# Side-chain changes in a minibinder against protein ArsC

## The starting design

The starting design is a 92-residue minibinder, modelled with its first helix and second strand lying against a loop of protein ArsC from Actinomycetes. All structures and binding effects described here are computed, and none is measured.

Target sequence: MTTTAQTTPQVVFACVRNGGRSVISRVLTEHYAGGRVIALSAGTQPGDHIHPEVAAVLEKLGLDTSGEQPKLLTRDTVAASTMAITLGCGEECPYVPGVKYVDWPVADPGGQDEDTVREIIADLDSRVRNLLVELVPDIKLPPSVLDER

Starting binder sequence: NKNLSDEERKEALRERFEKEMEKMFEFVKKRMIRKGLEDQIDDLREQVNEKSEEFKEYLENEDFEDVFEFDVEYIDKKGKKIIQNVIFLFNQ

A model of the two together, with the target as the first chain:
Amino acid sequence: MTTTAQTTPQVVFACVRNGGRSVISRVLTEHYAGGRVIALSAGTQPGDHIHPEVAAVLEKLGLDTSGEQPKLLTRDTVAASTMAITLGCGEECPYVPGVKYVDWPVADPGGQDEDTVREIIADLDSRVRNLLVELVPDIKLPPSVLDER
Amino acid sequence: NKNLSDEERKEALRERFEKEMEKMFEFVKKRMIRKGLEDQIDDLREQVNEKSEEFKEYLENEDFEDVFEFDVEYIDKKGKKIIQNVIFLFNQ
């Protein structure tokens, strides 16, 4: 009864539309984390669907996007998170004291060709893998999804 | 915490608010420096100090909620007002 309990870290990835960068980050985090990090995504002005060009490249990489639906970033989601990672929503994301905020200055994949989307995914893959090592120091990461193509 | 008097709880909230406001100030300041807006950092500090005083008054209100929400603002290089919404939750 004296062991220190550890809670599962929760990260919310937020962008404007919740159709590109935040979805990529959530999907990659879920893929690598093995249930040791809870990854959510949301948008400050969510669109109707994830960007088809993003979904197509993620699916070519073996990552399922069928459950990804843009949704509004809420105060409750941010407050429940250990960390909020902003991906282009800047000042539109409210500040909730007690939550750690990090800004990832990553290019917007919306409307970009496949090679550009892949480059953006590669950037986020590197950031997500580094984040997971920080959040879960003993994590054993599988090879990058980009290596297995 | 249920085992604290009302005054002890309010003092704990004031202390946490001040600590968290310093973190929020540094977050916004870092963004402002990146945008070349150093000349407005003193104004940001004044806004945060004012909100800290408003928070103390808010806690003296019998009907306050478990949240204190406010905005701080600055002007970008193009003259556009930039607003950072801040939502302090008592039950954190």

The target loop runs from Gly90 to Gly98. On the binder's second strand, Asn85 and Ile87 form backbone hydrogen bonds with target Tyr95, while Val86 rests against Tyr95 and Pro97. The binder's first helix brings Glu20, Met24 and Phe27 to the same stretch. Nearby, target Glu91 forms salt bridges with binder Arg31 and Lys35. Each variant is compared with the parent sequence, meaning the best design up to that point.

## Ile82 to Lys

Changing Ile82 to Lys, on the binder's second strand, is expected to help greatly. Isoleucine lies against target Glu91 but offers nothing to its carboxylate. Lysine keeps that contact and adds a salt bridge, which probably accounts for much of the gain. Elsewhere, binder Met21 meets target Pro97, binder Gln92 hydrogen-bonds to the backbone of target Ala79, and binder Leu89 leaves target Arg75. This variant becomes the parent sequence.

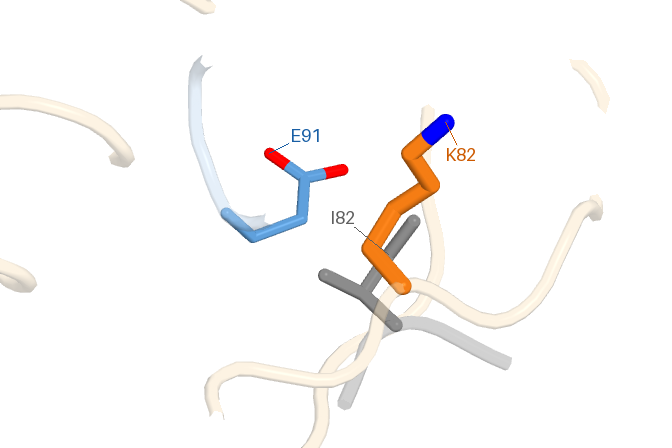
Ile82 to Lys beside target Glu91, with the old side chain in gray, the new one in orange and the target in blue. Here and below, any dashes link polar atoms that lie close in one sampled model; the text counts only contacts that most of the models share.

## Met24 to Phe

With Met24 changed to Phe in the first helix, predicted binding stays about the same. Both side chains rest against target Tyr95, although a backbone hydrogen bond to that residue is absent in the variant. An aromatic ring seems to offer no net advantage over flexible methionine, and Met24 stays.

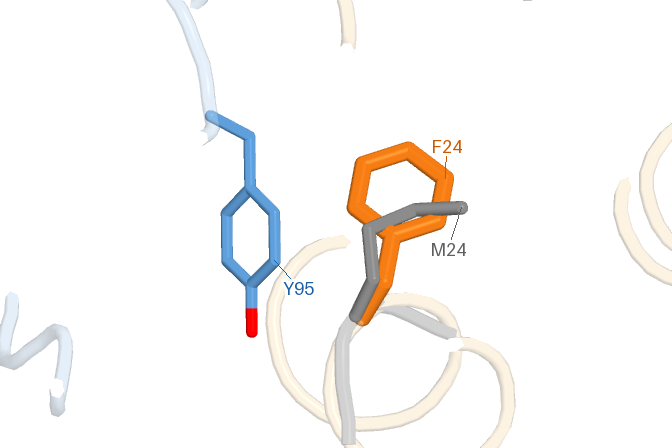
Met24 to Phe, shown with target Tyr95.

## Lys23 to Ile

The variant carrying Lys23 to Ile, also in the first helix, is predicted to bind better. Either residue only grazes target Tyr95, and the backbone hydrogen bond between binder Met24 and Tyr95 disappears, so the contacts do not explain the improvement. Ile23 joins Lys82 in the parent sequence.

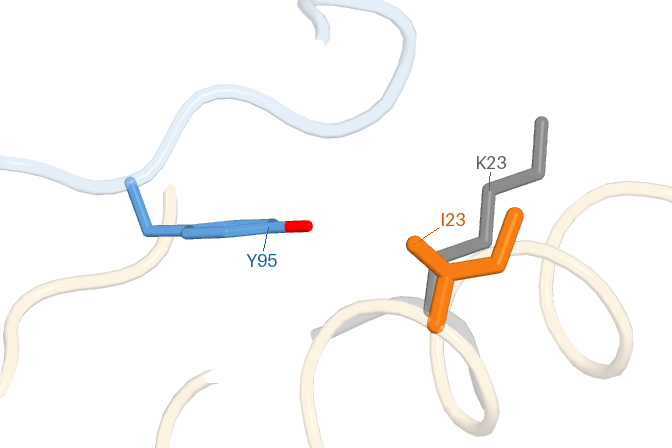
Lys23 to Ile, shown with target Tyr95.

## Lys82 to Arg

Changing binder Lys82 to Arg is expected to make little difference. Arginine lies against target Glu91 and forms a salt bridge just as lysine does, suggesting that the positive charge matters more than the shape of the group carrying it. The parent sequence keeps lysine.

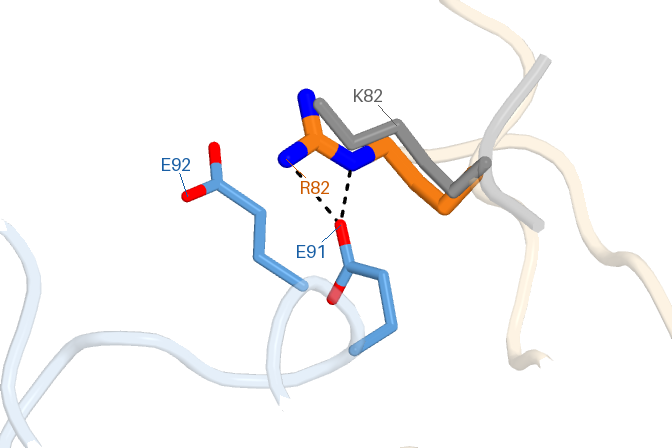
Lys82 to Arg, with target Glu91 and Glu92.

## Phe27 to Val

Phe27 to Val, in the binder's first helix, is expected to hurt. In the parent sequence, the phenyl ring spans target Tyr95 and the strand residues Tyr101, Val102 and Asp103. Valine reaches only Tyr95. It is still hydrophobic but apparently too short to cover this surface, and the change is dropped.

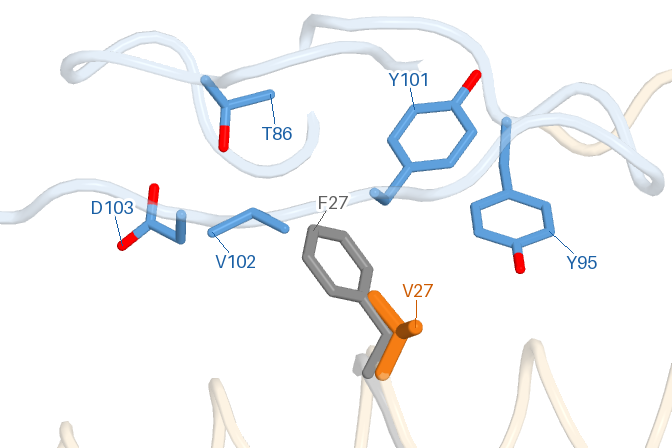
Phe27 to Val, with target Thr86, Tyr95, Tyr101, Val102 and Asp103.

## Val86 to Ala

With Val86 changed to Ala on the second strand, the design is predicted to bind far worse. Valine sits against target Tyr95 and Pro97, between the binder residues that pair with the target backbone. The alanine variant cannot be placed reliably on the target, so its contacts are unknown. One plausible reading is that valine's branched side chain both fills this nonpolar site and steadies the strand. Val86 is retained.

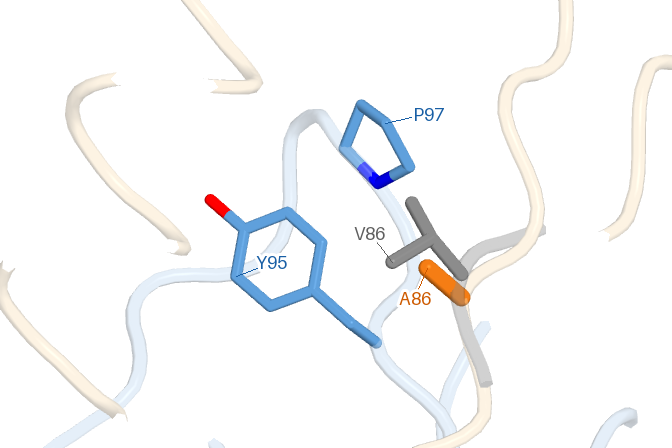
Val86 to Ala, with target Tyr95 and Pro97.

## Leu89 to Val

Farther along the same strand, Leu89 to Val is expected to hurt. Leucine touches target Val96 in the current parent sequence, whereas valine makes no lasting contact with the target. The shorter side chain probably cannot bridge the gap, and it is not carried forward.

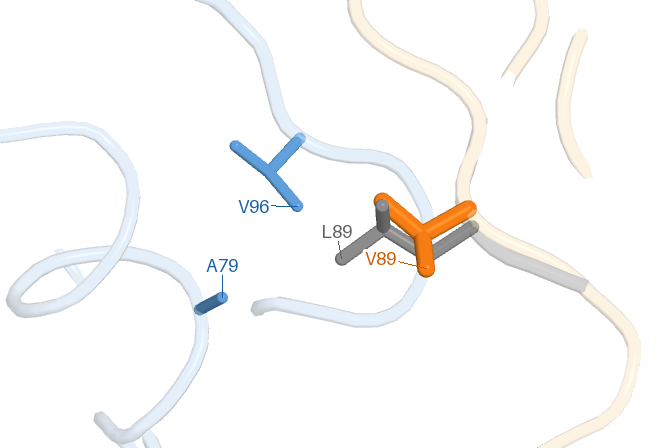
Leu89 to Val, with target Ala79 and Val96.

## Leu89 to Tyr

Changing binder Leu89 to Tyr gives a variant that is predicted to bind better. Tyrosine keeps the contact with target Val96 and extends to Ala79 on a target helix. Taken with the valine result, this suggests that the position rewards reach, with a larger side chain covering more of the surface between loop and helix. Tyr89 enters the parent sequence.

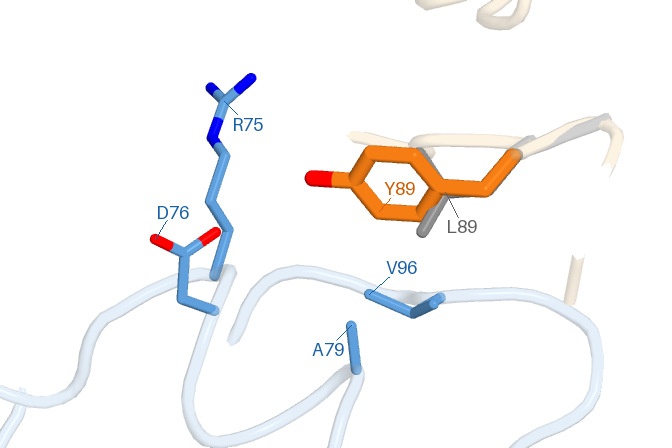
Leu89 to Tyr, with target Arg75, Asp76, Ala79 and Val96.

## Arg34 to Ala

Arg34 to Ala, in the binder's first helix, leaves predicted binding essentially unchanged. Arginine forms a salt bridge with target Asp103, and alanine puts no stable contact in its place. The ion pair may contribute little overall, as often happens when water competes for both charges. The parent sequence keeps Arg34.

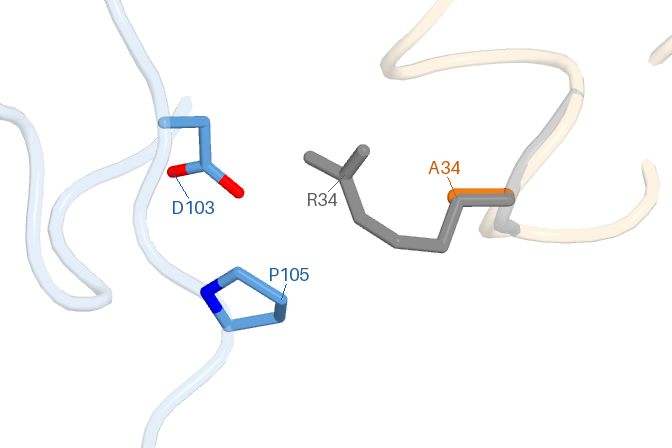
Arg34 to Ala, with target Asp103 and Pro105.

## Ile83 to Ser

On the second strand, Ile83 to Ser is expected neither to help nor to hurt. Both residues merely brush target Glu91, which may be why a switch from bulky and nonpolar to small and polar is tolerated. Ile83 remains.

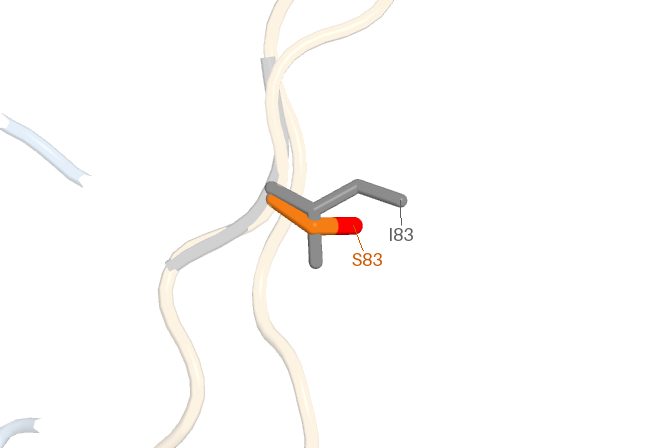
Ile83 to Ser, with no target residue near enough to draw.

## Gln92 to Phe

When Gln92 is changed to Phe at the binder's C-terminus, the variant is predicted to bind about as well as the parent sequence. The hydrogen bond from glutamine to the backbone of target Ala79 is lost, and the ring finds no consistent partner. A bond made by a potentially mobile chain end may be worth little. The change is not adopted.

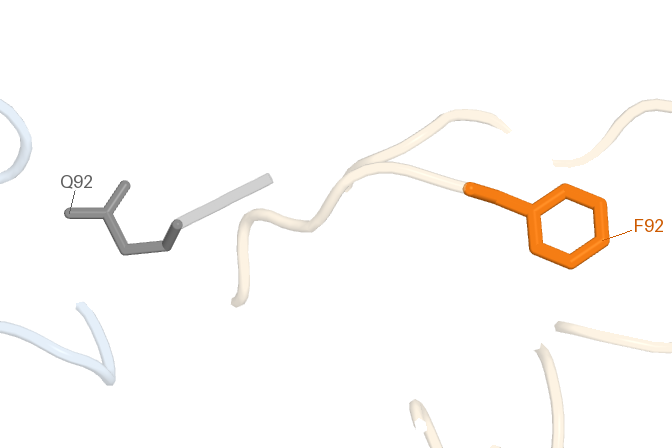
Gln92 to Phe, with the old binder superimposed on the new pose and no target residue close enough to show.

## Asn49 to Asp

Asn49 to Asp, in the binder's second helix, is expected to be neutral. Neither residue holds a contact with the target, so the added negative charge presumably has little to act on. Asn49 is kept.

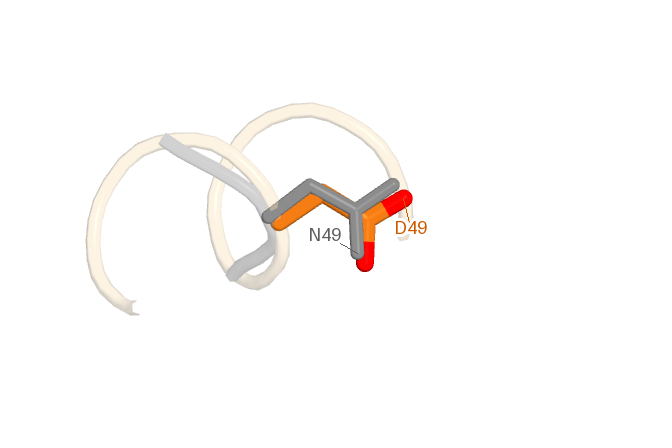
Asn49 to Asp, with no target residue within drawing range.

## Met21 to Phe

Changing Met21 to Phe in the first helix is expected to hurt badly. Methionine makes only glancing contact with target Pro97, and phenylalanine has no settled contact at all. Other residues on the binder helix also lose interactions: Glu20 its hydrogen bond to the backbone of target Gly98, Phe27 its contact with target Val102, and Arg31 its packing against target Gly90. Binder Tyr89 gains a hydrogen bond to target Asp76, apparently too little to compensate. The spread of these losses suggests that the rigid ring shifts how the helix sits. Met21 stays.

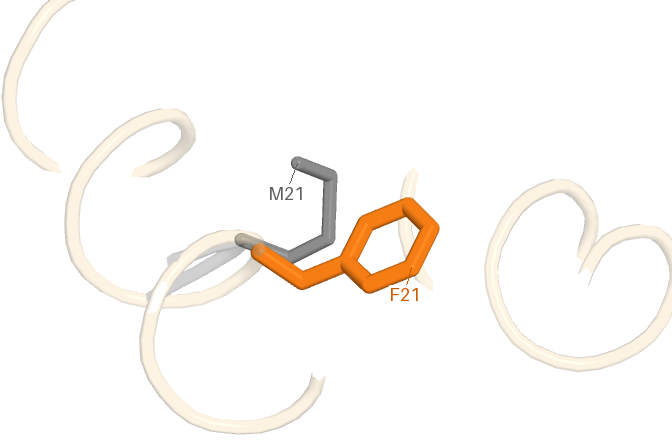
Met21 to Phe, with the old binder overlaid on the new pose and no target residue near enough to draw.

## Arg31 to Glu

The variant with Arg31 changed to Glu, in the first helix, is predicted to bind much worse. Arginine hydrogen-bonds to the backbone of target Gly90 and lies against Gly90 and Glu91. Glutamate loses these interactions and puts a negative charge near target Asp103, while binder Phe27 loses touch with target Val102. Repulsion and lost contacts probably both contribute, though this variant cannot separate them. Arg31 is retained.

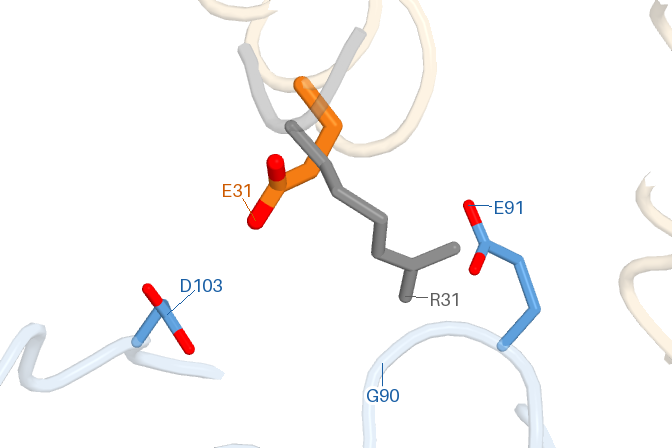
Arg31 to Glu, with target Gly90, Glu91 and Asp103.

## Lys82 to Arg in the presence of Tyr89

Lys82 to Arg, now made in a parent sequence that carries Tyr89, again has no appreciable effect on predicted binding. The close contact and salt bridge with target Glu91 persist, supporting the view that either basic residue serves here. Lys82 stays.

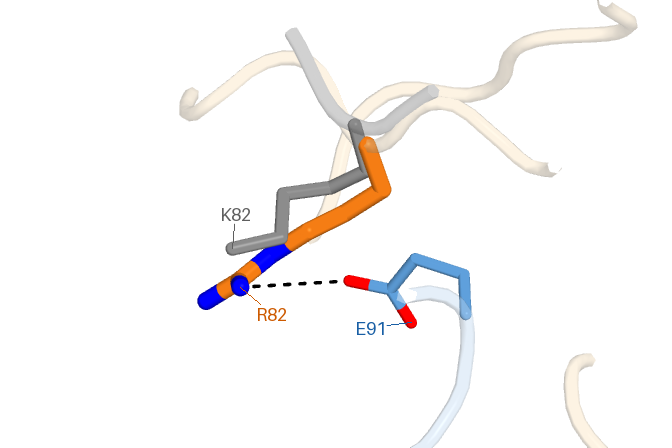
Lys82 to Arg, shown with target Glu91.

## The design combining Lys23 to Ile, Ile82 to Lys and Leu89 to Tyr

The best design overall carries Ile23, Lys82 and Tyr89. It is predicted to bind far better than the starting design, and its interface is modelled with confidence.

Final binder sequence: NKNLSDEERKEALRERFEKEMEIMFEFVKKRMIRKGLEDQIDDLREQVNEKSEEFKEYLENEDFEDVFEFDVEYIDKKGKKKIQNVIFYFNQ

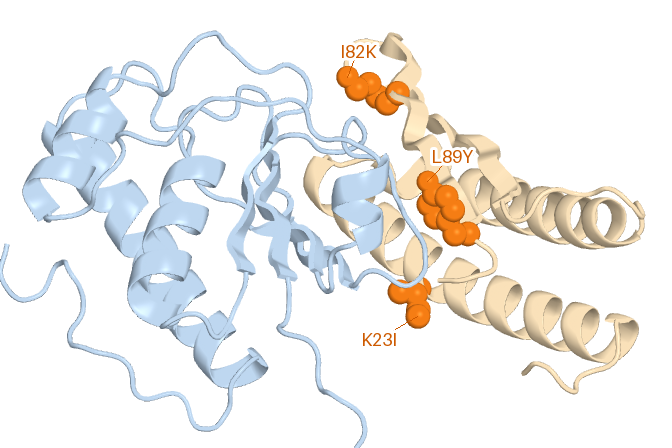
The whole final complex, with the target in pale blue, the binder in pale orange and the changed side chains Ile23, Lys82 and Tyr89 as orange spheres.

## What the predictions favor against ArsC

The predictions favor a binder strand that pairs with the backbone of target Tyr95, here through Asn85 and Ile87, and surrounds it with sufficiently large nonpolar side chains. Binder position 86 suits valine against target Tyr95 and Pro97, and position 27 suits an aromatic ring extending to target Tyr101 and Val102. Position 89 does best with tyrosine, which reaches target Ala79 as well as Val96. Position 24 accepts methionine or phenylalanine, and isoleucine is preferred to lysine at 23 for reasons the contacts leave open.

Around target Glu91, the predictions favor positive charge, with lysine or arginine at binder position 82 and arginine at 31. The polar contacts of binder Arg34 and Gln92 each appear dispensable, and positions 49 and 83 tolerate the changes tried. The changes to avoid are smaller side chains at 27, 86 or 89, an acidic residue at 31, and a bulky ring at 21, even though that position hardly meets the target.